Design review of a nanobody against a Bacteroidaceae PH domain-containing protein

A tyrosine on a loop, with an aspartate and an arginine on nearby strands, marks this site on the target, a PH domain-containing protein from Bacteroidaceae. All structures and binding effects here are model predictions, and experiments might show otherwise.

The target sequence, possibly a single domain of the protein: MALPGLGLAIATTVYIYNSLCYVSLTDNSLIIRHKSNDKQKTVYSFSEIDAVIFEYSFLEGWKIGIRQGYIRKDYSILLMGKKELGELKKDLESYGIHVWTL

The starting nanobody: QWQLVESGGGLVQAGGSLRLSCTASGFTVSSAPMGWYRQTAGNEREWVALIYVRGGTSYADSVKGRFTISRDNAKNTVYLQMNSLKPEDTAVYYCTATDPRNLDPDDFYWGQGTPVTVSS

Structure prediction before any mutation:
């Protein structure tokens, strides 16, 4: 669907903004929420997470990858600076989850 | 260096049971997601079951309620308990493992396969 008026720059901005996510943890799960739709969430039980991958993309900033067996899903992470990424990594590791930073 | 060796296949009557074993070397079975695929003649390999590093399990719809994947860390072995077997379960069964530290999920390790025949 073409965006009104301003061409590729507006389309890129809307896509990047709408795909941003935030991460929260419970005692037994990792929750991905989408900034553009706060009712849209994905819950990953820790029992089904084999690894978490933090990866920097020059175009999109930090991404979190969730590895479940033979499948990996990636999400752009809202407001993730080095301090917040370090804290999230430490929390995930305290639950016994393998965490990689690329 | 990672190796997987399946055993326990054979001939069984419909309605019967078999337990397949997959013994790993080069890694600890609790450190990697492991699973089973099967292949019938002339077809692509079909996923059957998966056990995650942290112990969760998942199954293909065609085997839910009949097959159970489990592991024994002391023997470094993963099992597939197959109950209520049907002729349609006839296949070569392959154990699989993937290193969760690999970034490419397509990088699987495969055993040589153990054949299972279910006769009516």
């Amino acid at each position: 669907m073409a965006l009104p008026g301003l061409g590729l720059a507006i389309a890129t901005t809307v896509y990047i903004y709408n795909s941003l996510c935030y991460v929260s943890l419970t005692d037994n799960s990792l929750i991905i929420r989408h900034k553009s739709n706060d009712k849209q969430k994905t819950v990953y039980s820790f029992s089904e997470i084999d690894a978490v991958i933090f990866e920097y993309s020059f175009l999109e900033g930090w991404k979190i990858g969730i590895r479940q067996g033979y499948i990996r899903k990636d999400y752009s992470i809202l407001l993730m600076g080095k301090k917040e990424l370090g804290e999230l990594k430490k929390d995930l590791e305290s639950y016994g989850i393998h965490v990689w930073t690329l | 260096q990672w190796q997987l060796v399946e055993s326990g296949g054979g001939l069984v009557q419909a309605g019967g049971s078999l337990r397949l074993s997959c013994t790993a070397s080069g890694f600890t079975v609790s450190s990697a997601p492991m699973g089973w695929y099967r292949q019938t003649a002339g077809n692509e390999r079909e996923w059957v079951a998966l056990i995650y590093v942290r112990g969760g399990t998942s199954y293909a719809d065609s085997v839910k309620g009949r097959f159970t994947i489990s592991r024994d860390n002391a023997k470094n072995t993963v099992y597939l308990q197959m109950n209520s077997l049907k002729p349609e379960d006839t296949a070569v069964y392959y154990c699989t493992a993937t290193d969760p530290r690999n970034l490419d999920p397509d990088d699987f390790y495969w055993g040589q396969g153990t054949p299972v025949t279910v006769s009516s």

Numbering runs sequentially along each chain and follows no antibody scheme. The tyrosine is target Y70, initially surrounded by binder Y37, L50, T98, P105 and F108 and hydrogen-bonded to binder T96. The binder's CDR2 lies around target S47 and D50, while CDR3 reaches target R67, W100 and L102. Every mutation is in the binder, and each mutant is built on the best design so far.

The interface after P33->H is predicted to be much less stable. In CDR1, P33 rests against target D50 and G69, whereas the histidine mutant cannot be placed reliably on the target. A compact proline probably fits this close approach to the target loop, where an imidazole ring lacks room.

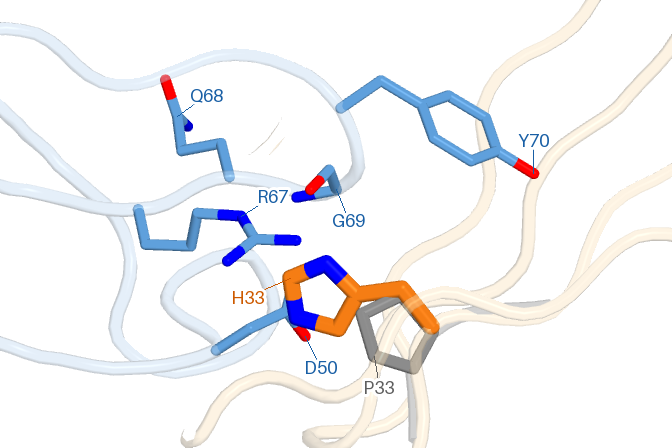
P33->H laid onto the earlier pose near target D50, G69 and Y70, with the old side chain gray, the new one orange and target residues blue. These views use one predicted model apiece and draw its polar contacts as dashes; some don't hold up in repeat predictions, and the text doesn't count them.

With Y52->N/V53->I, the predicted affinity falls. These CDR2 residues work side by side: Y52 covers target E48, D50, Q68 and G69, and V53 touches target D50 and hydrogen-bonds to it through the binder backbone. The mutant has no dependable binding geometry. Losing the broad aromatic surface is a plausible cause, though the larger isoleucine may contribute.

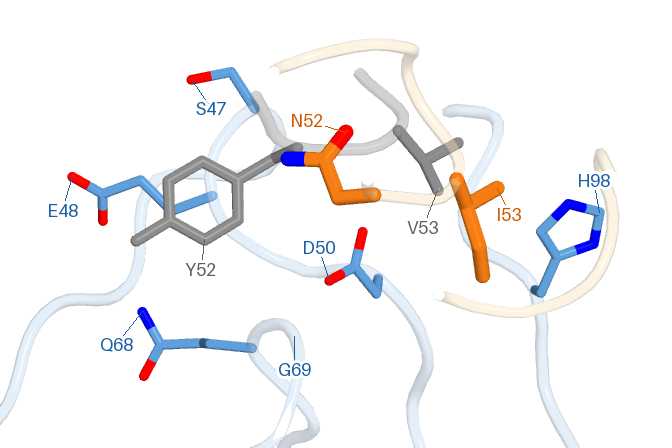
Y52->N/V53->I beside target E48, D50, Q68 and G69.

Set against the best design so far, R101->G shows inferior computed binding. R101 in CDR3 leans on target W100, and the model is unsure where the glycine mutant sits. Glycine leaves no side chain to cover the indole and may also loosen the loop.

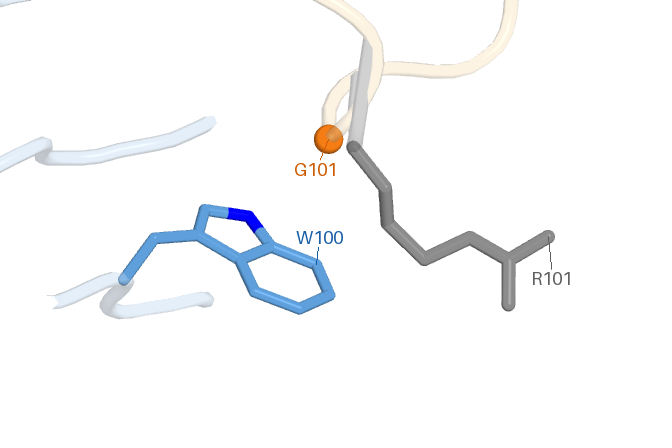
R101->G with target W100.

After P105->N, the modelled interface is about as stable as before. This CDR3 proline lies against target Y70, while asparagine only grazes target R67, Y70, I71 and R72, and binder T98 loses its hydrogen bond to R67. The contacts do not explain why these losses cost so little. The starting design is retained.

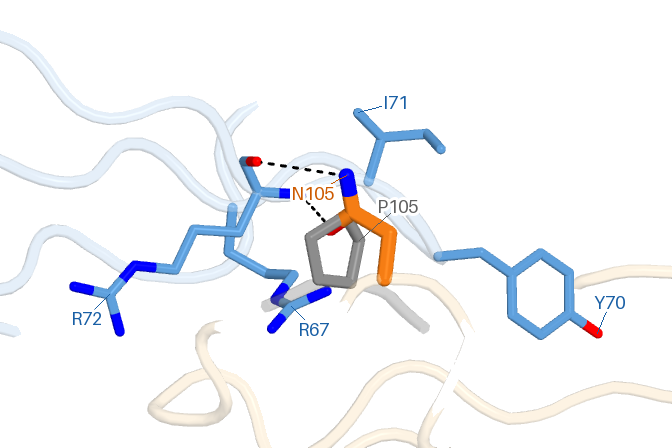
P105->N near target R67, Y70, I71 and R72, with the old binder laid onto the new pose.

Y52->R lowers the expected affinity. No well-defined arrangement replaces the tyrosine's contacts with target E48, D50, Q68 and G69. Arginine might seem a natural partner for the acidic residues, but this single mutation suggests that the ring's shape matters more than a complementary charge.

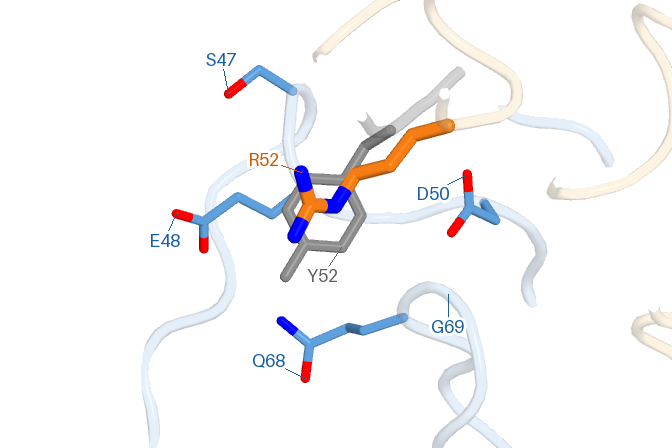
Y52->R among target S47, E48, D50, Q68 and G69.

The M34->L/D106->S mutant is superior to the best design so far in predicted binding, and both mutations are carried forward. Position 34 in CDR1 only skims target Y70 as either residue. In CDR3, S106 brushes Y70 where aspartate had no lasting contact, and neighbouring binder P105 gains contact with target I71 and R72. The benefit may come indirectly, through a better-seated CDR3, but neither mutation can be credited alone.

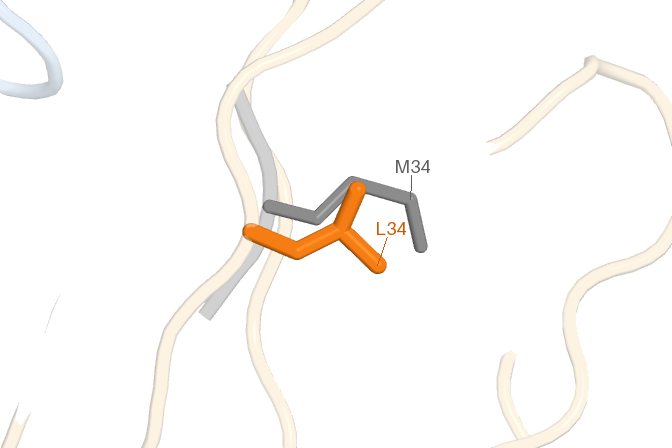
M34->L, with no target residue near enough to draw.

The interface after Y52->D/G56->L is expected to be far less stable, and its geometry is uncertain. Aspartate replaces the ring with a negative charge beside target E48 and D50. Binder G56, also in CDR2, makes a backbone-to-backbone hydrogen bond with target S47, a close approach that leucine could obstruct. Either change could be responsible.

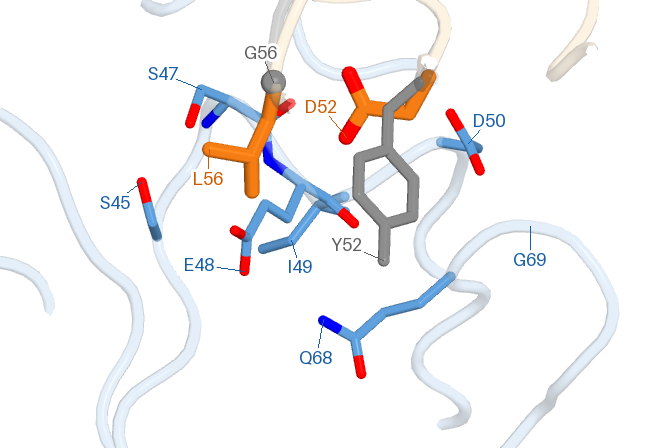
Y52->D/G56->L laid onto the earlier pose near target S47, E48, D50 and Q68.

With L34->Q/P100->G, computed affinity drops sharply, and no convincing complex emerges. The original contacts are too faint to explain this: binder L34 just reaches target Y70, and binder P100 grazes target D50, A51, R67 and W100. Position 34 usually faces a nanobody's core, so glutamine may disturb the fold, while glycine may make CDR3 too flexible.

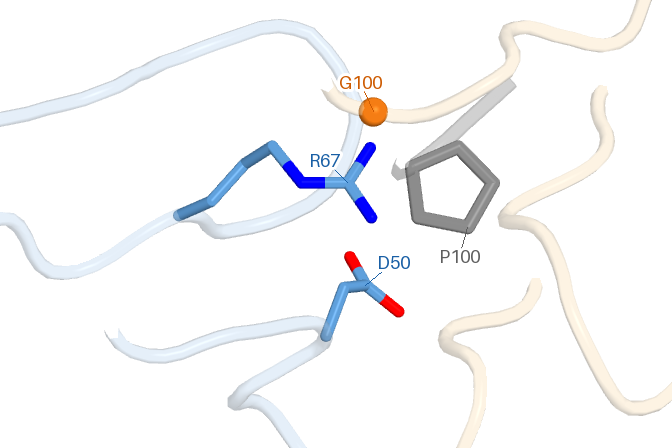
P100->G beside target D50 and R67.

Compared with the best design so far, L34->D/D99->L is far inferior in modelled binding. Binder L34 has little target contact, but the backbone of D99 in CDR3 hydrogen-bonds to target R67. The mutant cannot be positioned with confidence. A buried charge at 34 or a reshaped loop at 99 could each account for the loss.

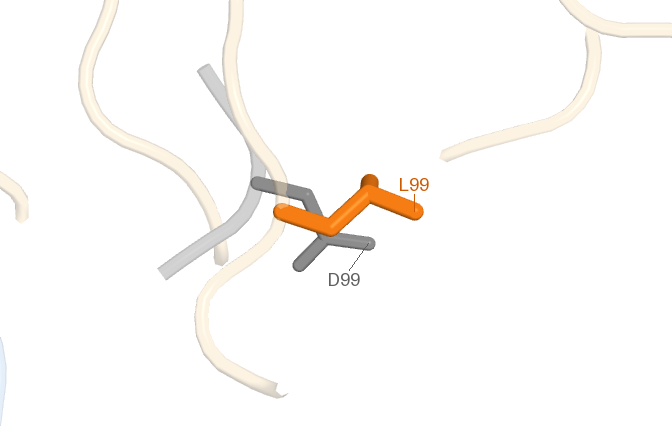
D99->L, with no target residue within drawing range.

The interface after P100->L is predicted to be more stable, and the leucine is kept. Where proline made only glancing contacts, L100 settles against target D50 and R67 and forms a backbone hydrogen bond to R67, although binder R101 loses its contact with target W100. Leucine probably covers the carbon-rich parts of those charged side chains, and removing the proline ring may let the backbone adjust.

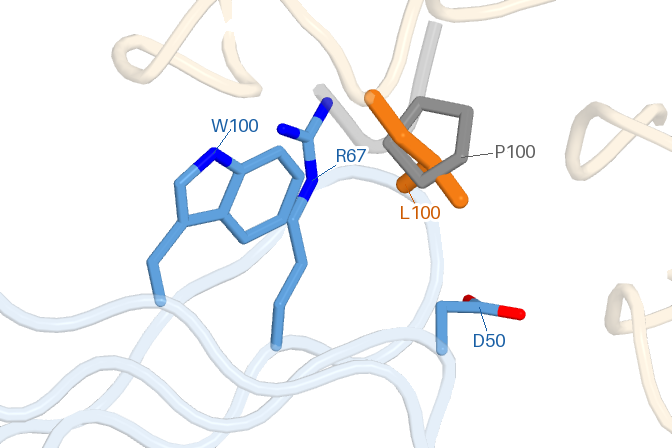
P100->L with target D50, R67 and W100.

With P105->D, the expected affinity falls steeply. By now binder P105 nestles against target R67, Y70, I71 and R72, whereas aspartate only brushes R67 and Y70. Binder Y37 gains a hydrogen bond to target Y70, but binder G35 loses its backbone bond to that residue, and binder L50 and Y52 lose contact with target Y70 and G69, respectively. The nearby target arginines apparently do not make a carboxylate a substitute for the ring.

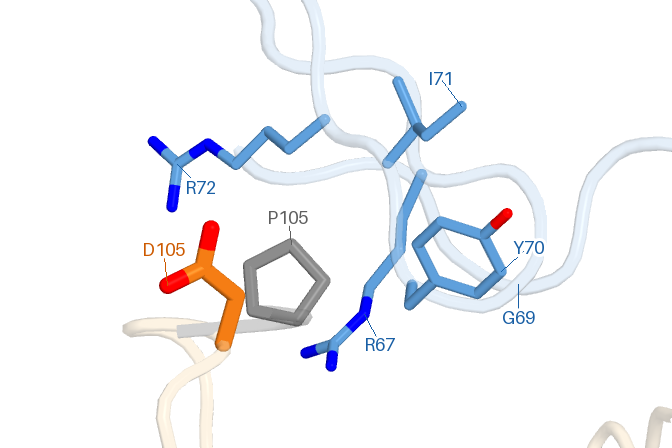
P105->D near target R67, Y70, I71 and R72.

Predicted binding for L103->K/P105->N is far inferior to that of the best design so far. Binder L103 makes a hydrophobic contact with target L102, binder P105 lies along target R67 and Y70 to R72, and the mutant finds no reliable placement. The earlier tolerance of N105 casts suspicion on the charged lysine, but the proline has gained contacts since then, so either may matter.

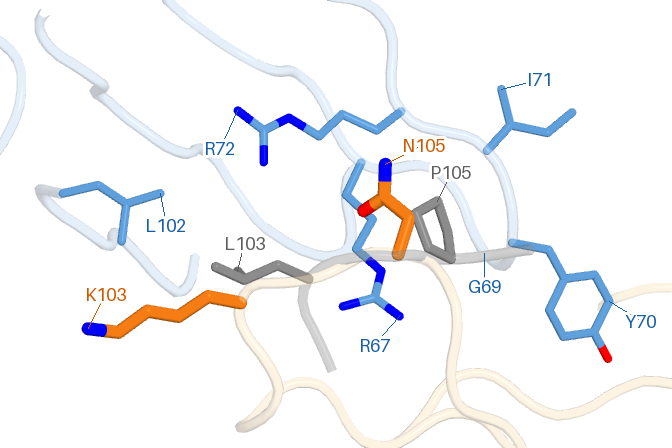
L103->K/P105->N with target R67, Y70, I71, R72 and L102.

After Y52->K/G56->K, the computed interface is much less stable, with no clear bound arrangement. The mutations remove the ring over target E48 and D50 and add a long side chain where the binder backbone meets target S47. As with arginine at 52, positive charge seems unable to make up for lost fit.

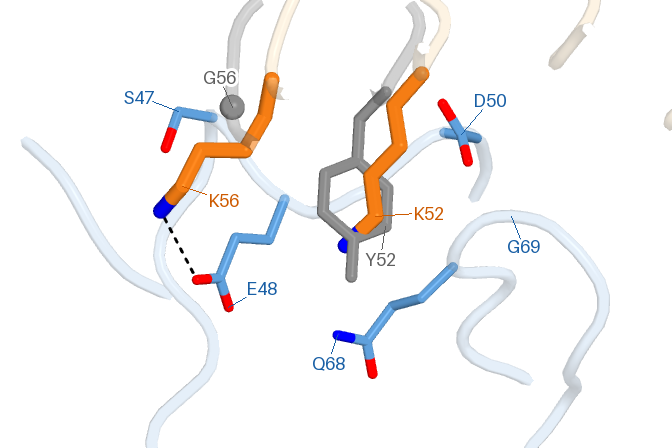
Y52->K/G56->K beside target S47, E48, D50, Q68 and G69.

P33->L/T98->H greatly reduces the modelled affinity. Binder P33 sits against target D50 and G69, while T98 in CDR3 hydrogen-bonds to target R67 and contacts G69 and Y70. The mutant's position is unresolved. Both replacements are larger and face the same target loop, so crowding is a reasonable inference, consistent with histidine at 33.

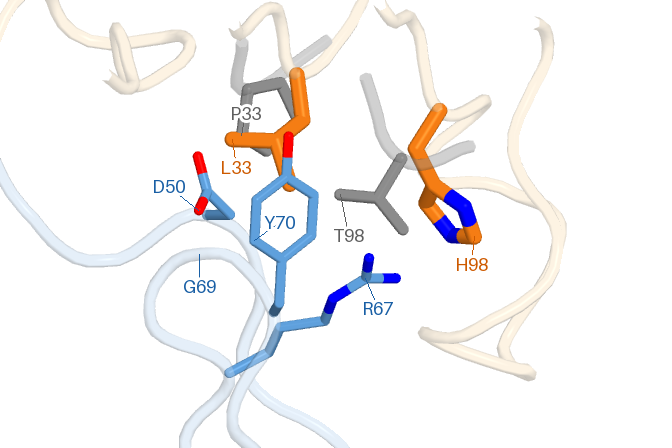
P33->L/T98->H around target D50, R67, G69 and Y70.

Set against the best design so far, L100->Q has far poorer predicted binding. Leucine lies on target D50 and R67, with its backbone bonded to R67, while the glutamine mutant yields no trustworthy complex. Glutamine could offer the same backbone bond, so the preference here is probably for a nonpolar side chain.

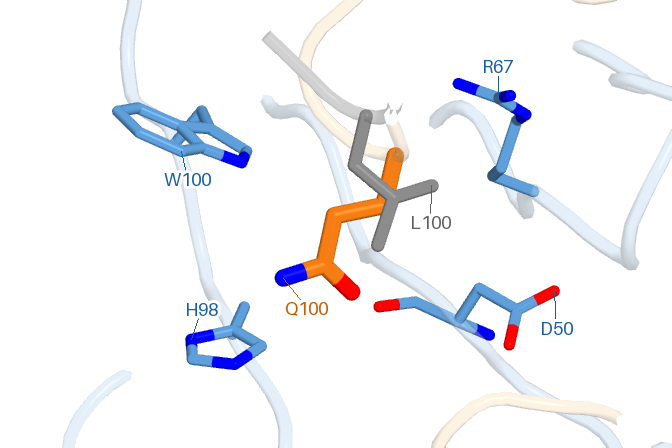
L100->Q near target D50, R67, H98 and W100.

The interface after L50->V/P105->E is modelled as less stable. L50 in CDR2 contacts target G69 and Y70, and binder P105 also flanks Y70, but neither replacement keeps a lasting target contact. Target Y70 loses its hydrogen bonds with binder G35 and T96 and its contact with framework Y37, although binder L103 gains a backbone bond to target R67. The shorter valine, the charged glutamate or both appear to open the pocket around the tyrosine.

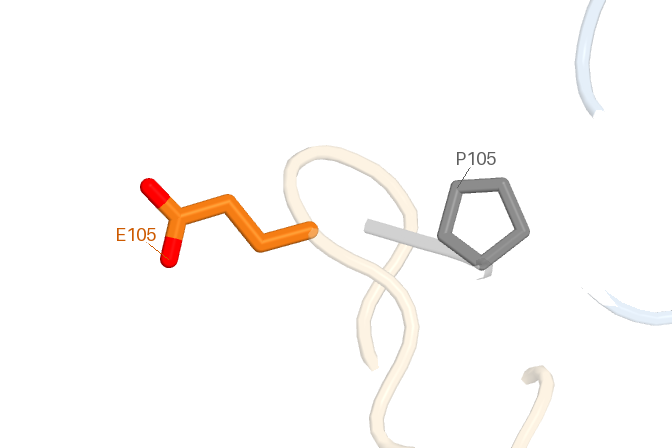
P105->E, with the old binder laid onto the new pose and no target residue close enough to draw.

With P33->Q/R54->T, predicted affinity falls a long way, and the binding geometry becomes uncertain. R54 in CDR2 hydrogen-bonds to the backbone of target F46, Y95 and G96 and lies along target S47, G96 and I97. Threonine is probably too short to reproduce this network. Glutamine also adds bulk where binder P33 meets target D50 and G69, so the effects cannot be separated.

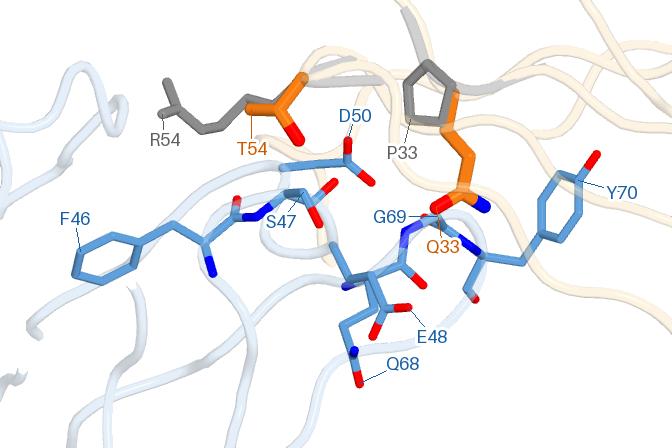
P33->Q/R54->T laid onto the earlier pose near target F46, S47, D50 and G69.

The T98->S/D107->P mutant surpasses the best design so far in computed binding, and both CDR3 mutations are kept. S98 preserves the hydrogen bond to target R67 and the contact with Y70, giving up G69. P107 rests on target Y70, where aspartate had no persistent contact. That tyrosine also gains contact with binder P33 and a bond to the backbone of binder T96, while losing binder F108. Together, the smaller serine and the new ring may seat it more snugly.

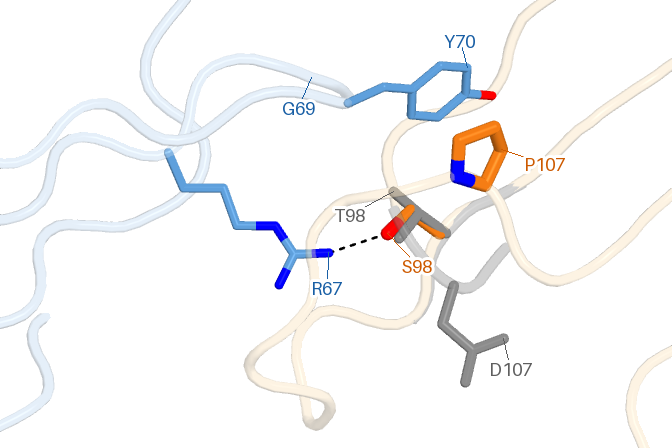
T98->S/D107->P with target R67, G69 and Y70.

The best design overall carries M34->L/T98->S/P100->L/D106->S/D107->P. It is predicted to bind far better than the start, with moderate confidence in the modelled interface.

Its sequence: QWQLVESGGGLVQAGGSLRLSCTASGFTVSSAPLGWYRQTAGNEREWVALIYVRGGTSYADSVKGRFTISRDNAKNTVYLQMNSLKPEDTAVYYCTASDLRNLDPSPFYWGQGTPVTVSS

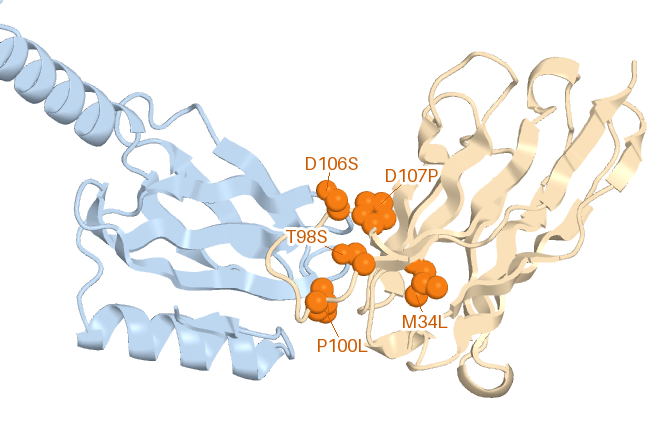
The whole final complex, with the target pale blue, the binder pale orange and side chains that differ from the start as orange spheres.

The predictions favor a close enclosure of target Y70. Binder P33, Y37, L50, P105 and P107 supply largely nonpolar walls, while the backbones of G35, T96 and A97 and the T96 hydroxyl supply hydrogen bonds. Toward target R67, they favor a small hydroxyl side chain at binder 98, backbone bonds from binder D99 and N102, and leucine at binder 100, which also covers target D50. That leucine is the only gain isolated by a single mutation; L34 with S106, and S98 with P107, are supported only as pairs.

In CDR2, the favored arrangement keeps an aromatic ring at 52, the V53 backbone bonded to target D50, arginine at 54 reaching the target backbone, and glycine at 56 beside target S47. Binder R101 and L103 are also worth retaining, though the evidence for positions 50, 53, 54, 56 and 103 comes from combined mutations. The predictions argue against bulk at binder 33, strongly polar residues at 34, glutamine or glycine at 100, acids at 105, and trading the ring at 52 for a charge. Despite the site's charged residues, they favor close fit and hydrogen bonds over added opposite charges.